Biochemist: The target is an OmpH family outer membrane protein from Methylophilaceae: MDWLAKRRRRITLKKWLTLTMLLGSCLLCAQAYAATKIGYIQLVKIMQSPQADESGKLLLKEFSGRQAALEKLKKEIDAKEAALTKESAKLAKADFDKRTEALNNQKVDYNRKQRELAEDFELRKEQERNKLQDRVNKAVESIAKAEGYDLVLYGTAAYVGKKGVDITDKALKALPK

The starting design is a 67-residue minibinder: GMSEEEKKARREELEAELIELIKYMMGQPKPGNDPADTPAMAAARAAFPAEKFPELKAIILQILALQ

Predicted starting complex, target first:
Amino acid sequence: MDWLAKRRRRITLKKWLTLTMLLGSCLLCAQAYAATKIGYIQLVKIMQSPQADESGKLLLKEFSGRQAALEKLKKEIDAKEAALTKESAKLAKADFDKRTEALNNQKVDYNRKQRELAEDFELRKEQERNKLQDRVNKAVESIAKAEGYDLVLYGTAAYVGKKGVDITDKALKALPK
Amino acid sequence: GMSEEEKKARREELEAELIELIKYMMGQPKPGNDPADTPAMAAARAAFPAEKFPELKAIILQILALQ
């Protein structure tokens, strides 16, 4: 009697040890899967923010007048070139040479101004992009600290199959003014 | 002809289009930032402002025509 009760206890203990080892193994696997949290920012939506609108308006205001002046200069050059071609047979050589030289100087000036405008616009565009990026970085840092994101990716297209990965709307709400 | 109210409304539409185009250009990769670029591709990207301005230029001309 007593020997059979002890044997039954050992069998129960083996089952208990087996269950404990299986439970421990499951807990270790669960811990490994909970280690990384990734967020995603849709750049297209960031470019639709009020802060991006502010930058767009500023750049438009800075460059619209300069572009219009270049278009006026180009029309003047084209008109002078057409007139010179039409009148060339009637002009004395010295008058033709003088007008040709003046026209060539205007073309050089136009090309220089067009290049300068393009370079200035590119620089200002990069400055405004960097300002917007800094605002997004601050919002993302705050969200990552509060919600435990280990990595946040910025992109134009992605498949997001898990809720909580796309934090774009949350970041938009947290953008500094 | 267009009335002054219609001209104003059209100008506002065109300005909104310009702002959206500028924002689109702001969101694009910087010319020459791709490490896979060949020298020819980098040179083509450096010419980018001349190729990307035709749409801006066209919209600005439409606004000027409304004045």

How does it sit on the target?

Structural biologist: It has no reliable placement, so its contacts are unknown. All structures and binding outcomes here are computed rather than measured.

Biochemist: Would a variant with Glu20→Asp and Gln28→Asp be preferred over the starting design?

Structural biologist: No, the start is predicted to bind better. The swaps shorten an acid in the binder's first helix and add one to its loop. Neither design docks convincingly, and the two effects can't be separated.

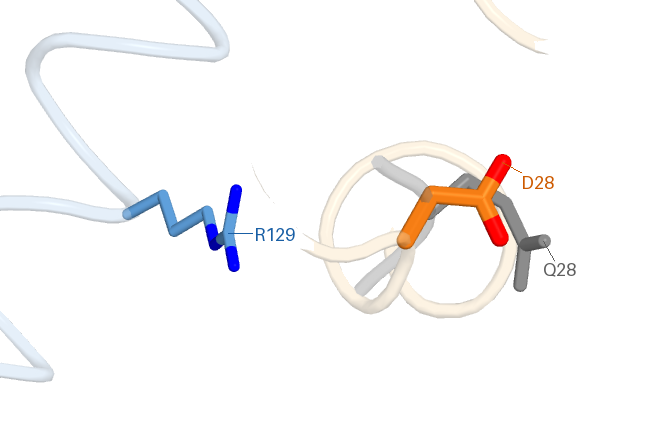
Gln28→Asp near target Arg129, with the old side chain gray, the new one orange and target residues blue. These views use one predicted model apiece and draw its polar contacts as dashes; some don't hold up in repeat predictions, and the text doesn't count them.

Biochemist: Could Lys23→Ile weaken the interaction?

Structural biologist: Yes, it is expected to. This first-helix position trades a positive charge for a branched hydrocarbon, but there is no trustworthy pose to explain the result.

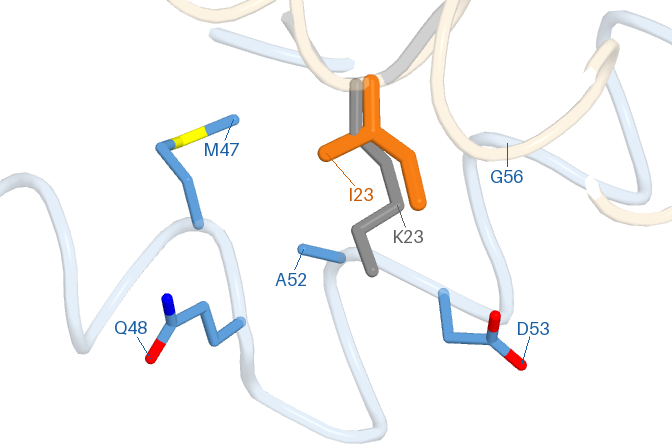
Lys23→Ile with target Met47, Ala52 and Asp53.

Biochemist: Will the target be bound less tightly after Lys23→His?

Structural biologist: Yes, less tightly, by prediction. Histidine is shorter and mostly neutral, so charge may matter here, though the placement remains uncertain.

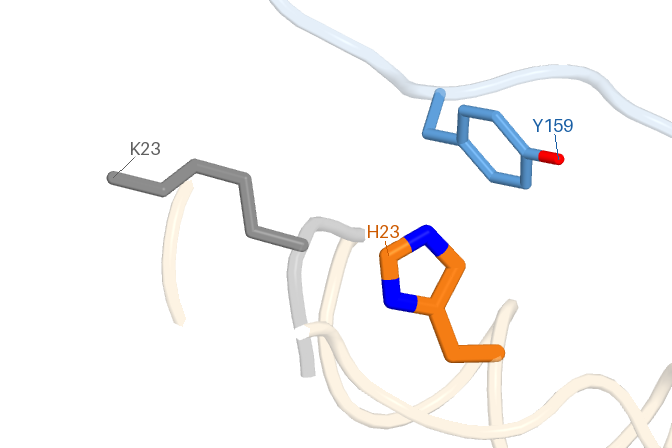
Lys23→His with target Tyr159, the two binders superimposed.

Biochemist: Would Arg45→Tyr be considered affinity-maturing?

Structural biologist: Yes, predicted affinity improves, making this the running best. The binder now takes a definite pose, yet Tyr45, in its second helix, makes no consistent target contact, so direct contacts don't explain the gain.

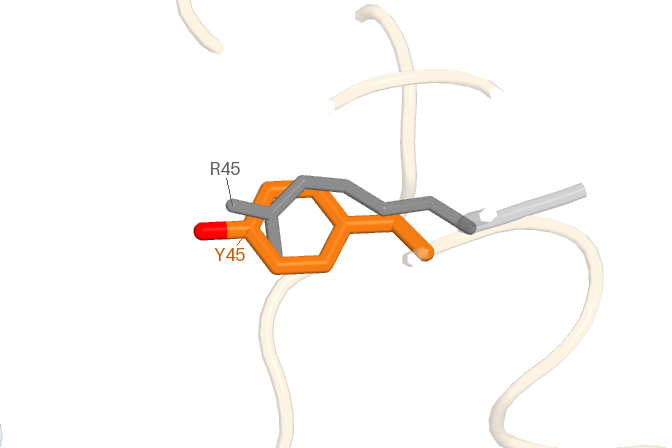
Arg45→Tyr, with the two binders superimposed.

Biochemist: With Tyr45 kept, would Lys23→Gln be preferred over the running best?

Structural biologist: No, the running best is predicted to bind far better. Its Lys23 rests against target Ala52 and Asp53, forming a salt bridge with the latter. Neutral glutamine can't supply that pairing, which may be why the variant has no settled pose. That also fits the isoleucine and histidine results.

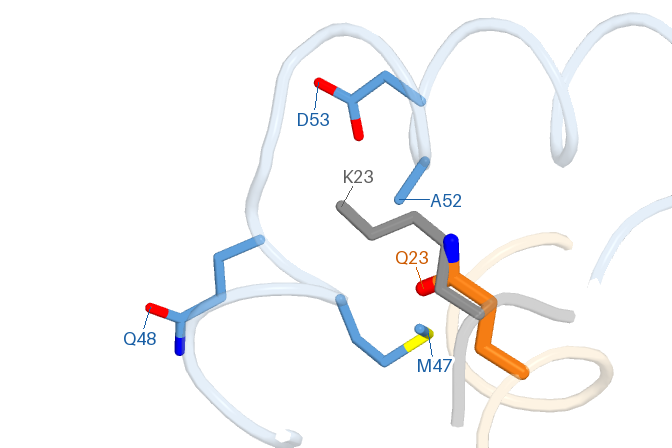
Lys23→Gln, superimposed, with target Met47, Ala52 and Asp53.

Biochemist: Could Leu61→Arg weaken the interaction?

Structural biologist: Unlikely; modelled binding strengthens, and the swap is carried forward. Leucine in the second helix lies against target Glu71. Arginine keeps that contact and adds a salt bridge, plausibly the source of the gain. Elsewhere, binder Met26 picks up target Arg129 and binder Ile60 picks up target Ala68, while binder Glu15 and Ile22 lose their packing against target Leu60 and Gly56, respectively.

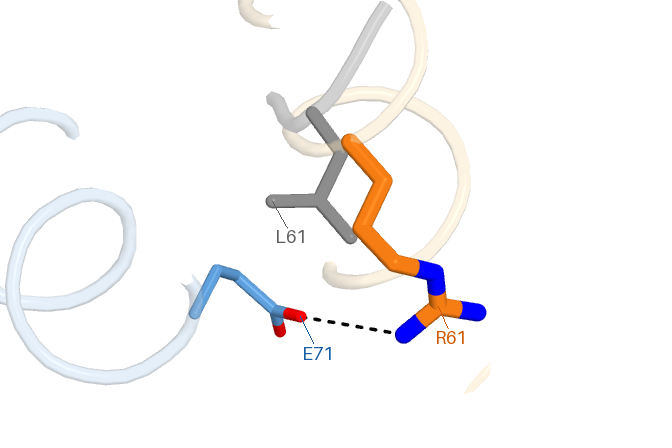
Leu61→Arg with target Glu71.

Biochemist: Will the target be held less tightly after Met25→Arg?

Structural biologist: Yes, far less tightly in the prediction. Met25, in the first helix, leans on target Phe121, whereas the arginine variant can't be placed reliably. A charged group probably suits that hydrophobic contact poorly.

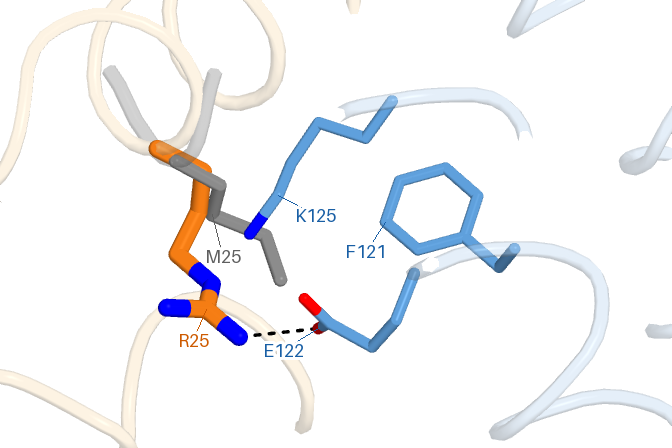
Met25→Arg with target Phe121, Glu122 and Lys125.

Biochemist: Would Ile19→Val together with Pro49→Gln mature affinity?

Structural biologist: Yes, computed affinity rises greatly, and both swaps join the running best. The smaller valine touches the same target residues as isoleucine: Gly56, Lys57 and Leu60. Proline only grazes target Glu122, whereas glutamine hydrogen-bonds to target Lys125. Binder Met25 now reaches that lysine too, and binder Tyr45 gains packing and a hydrogen bond with target Glu122. Removing proline may steady the second helix, but neither swap can be credited alone.

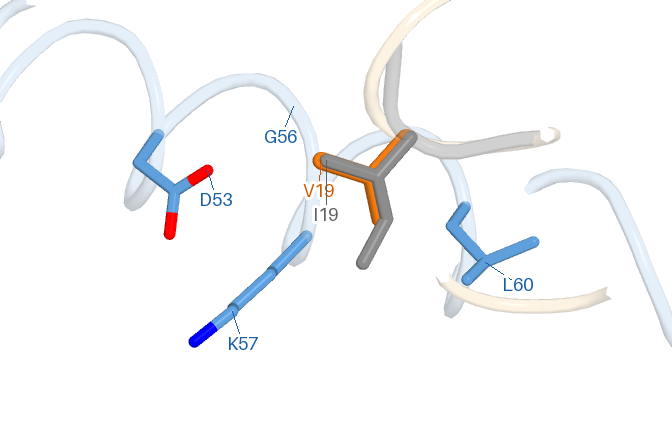
Ile19→Val with target Gly56, Lys57 and Leu60.

Biochemist: Would Gly27→Met be preferred for engaging the target?

Structural biologist: No, the two are predicted to bind about equally, so glycine stays. At the end of the first helix, it scarcely reaches target Met47 and Arg129. Methionine nestles against target Leu43, Val44 and Met47, but binder Lys23 loses its packing with target Asp53, perhaps offsetting that.

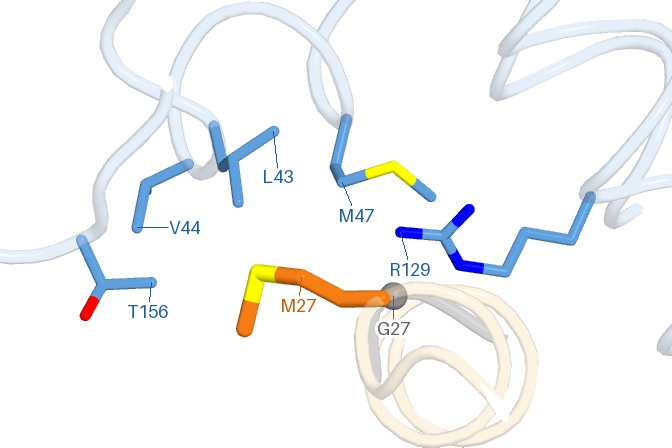
Gly27→Met with target Leu43, Val44 and Met47.

Biochemist: Could Ile22→Met with Met26→Asp weaken the interaction?

Structural biologist: Yes, predicted binding is much weaker, with no dependable pose. In the running best's first helix, Ile22 sits against target Leu59, Leu60 and Phe121, and Met26 against target Ser55, Glu128 and Arg129. Reshaping the hydrophobic contact could hurt, as could putting a short acid near that glutamate.

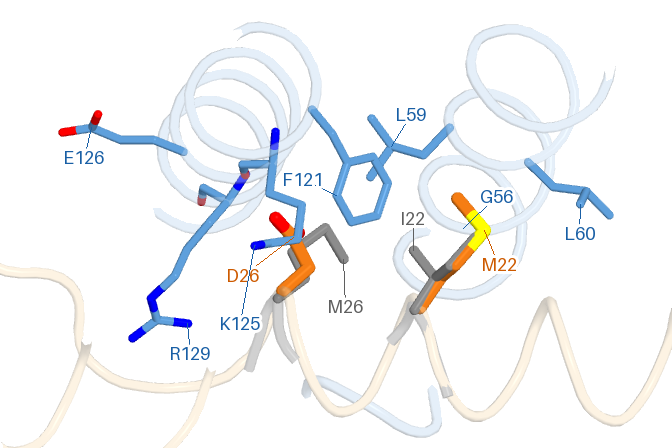
Ile22→Met and Met26→Asp, superimposed, with target Leu59, Leu60, Phe121 and Arg129.

Biochemist: Will binding be looser after Tyr45→Lys?

Structural biologist: Yes, it is expected to be far looser. Tyrosine's hydrogen bond and packing with target Glu122 disappear, and lysine finds no lasting partner despite its complementary charge. Binder Met25 also loses target Lys125, though binder Lys30 gains target Glu126. Since arginine also fares worse, this position seems to prefer the aromatic ring to a flexible cation.

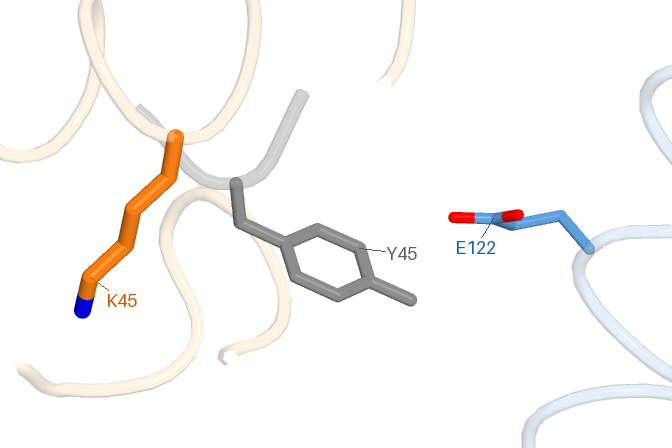
Tyr45→Lys with target Glu122.

Biochemist: Would Met26→Lys count as affinity-maturing?

Structural biologist: No, it sharply erodes predicted affinity and leaves the docking uncertain. Methionine fits against target Ser55, Glu128 and Arg129 without bringing a charge. The site probably favors a nonpolar chain, which is also consistent with the aspartate-containing variant.

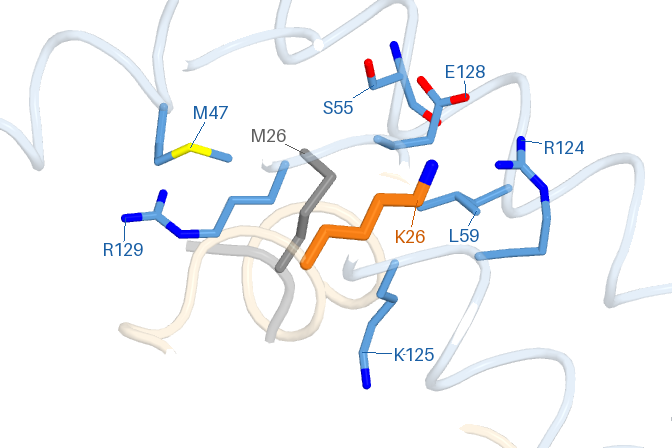
Met26→Lys, superimposed, with target Ser55, Glu128 and Arg129.

Biochemist: Would Glu15→Lys be preferred over the running best?

Structural biologist: No, modelled binding is about the same, so glutamate stays. Either side chain merely brushes target Leu60 from the first helix, which may explain why reversing the charge matters little.

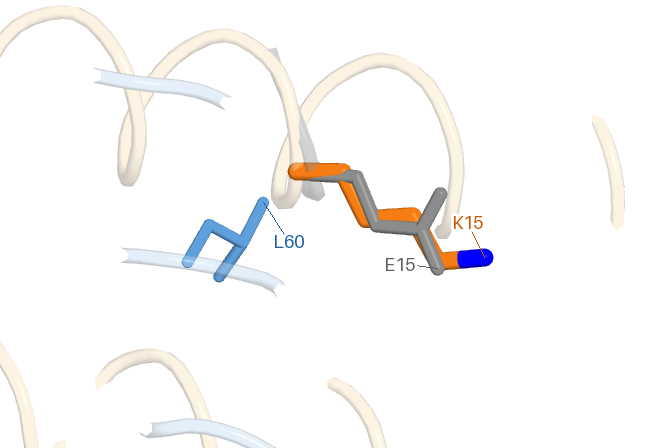
Glu15→Lys with target Leu60.

Biochemist: Could Glu15→Lys combined with Lys57→Gln in the binder weaken the interaction?

Structural biologist: Unlikely; it is predicted to stay similar, and neither swap is kept. Glutamine in the second helix retains lysine's packing against target Gln67 and adds hydrogen bonds to target Gln67 and Gln114. Binder Lys15, Lys30 and Tyr45 gain contacts with target Leu60, Glu126 and Lys125, respectively. Meanwhile binder Val19, Gln49 and Phe53 lose theirs with target Leu60, Lys125 and Phe63, so the changes may cancel.

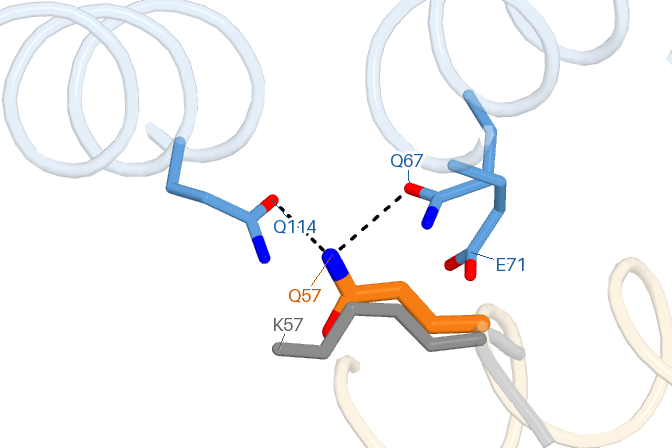
Lys57→Gln with target Gln67, Glu71 and Gln114.

Biochemist: Will the target be bound less tightly after Gln49→Trp?

Structural biologist: No, about as tightly by prediction, so glutamine stays. Tryptophan exchanges the hydrogen bond to target Lys125 for packing against target Phe121 and Glu122. Nearby contacts rearrange too, with binder Met26 trading target Arg129 for Leu59. The position apparently accepts either kind of interaction.

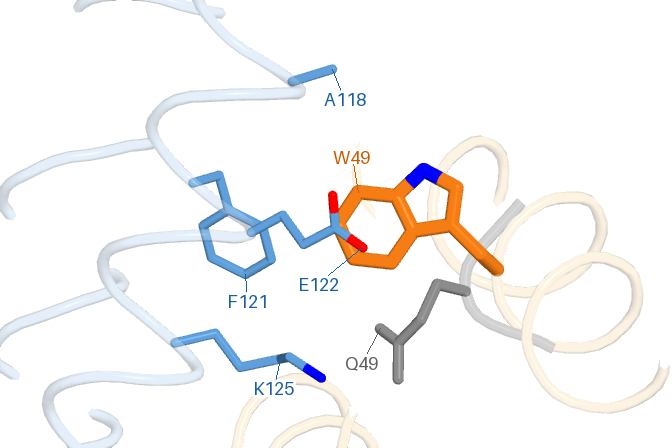
Gln49→Trp with target Phe121, Glu122 and Lys125.

Biochemist: Which design ranks best overall?

Structural biologist: The one carrying Ile19→Val, Arg45→Tyr, Pro49→Gln and Leu61→Arg. It has a confidently modelled interface and is predicted to bind far better than the start: GMSEEEKKARREELEAELVELIKYMMGQPKPGNDPADTPAMAAAYAAFQAEKFPELKAIIRQILALQ

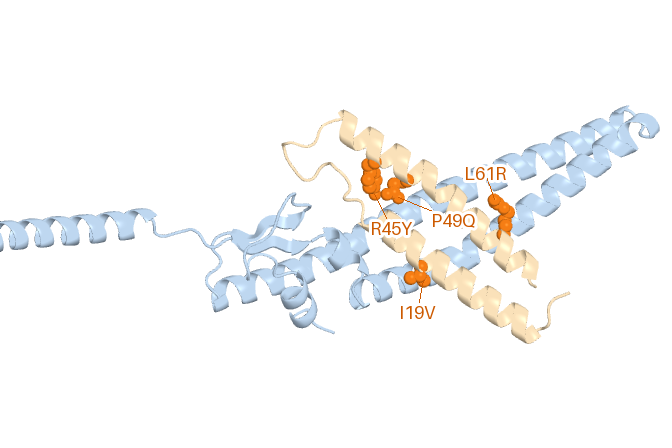
The final complex, with the target pale blue, the binder pale orange and side chains differing from the start as orange spheres.

Biochemist: What does this target want from a binder?

Structural biologist: The predictions favor two helices covering its hydrophobic surface. Binder Leu18, Val19 and Ile22 gather around target Leu60, binder Phe53 and Leu56 cover target Phe63 and Phe121, and binder Ile60 and Leu64 meet target Ala68.

Around that core, they favor specific polar pairs: binder Lys23 with target Asp53, binder Arg61 with target Glu71, and binder Tyr45 with target Glu122. Binder position 49 takes glutamine or tryptophan, while 15, 27 and 57 tolerate the swaps tried without benefit. The predictions argue against removing the positive charge at 23, replacing the methionines at 25 and 26 with charged residues, or putting lysine or arginine at 45.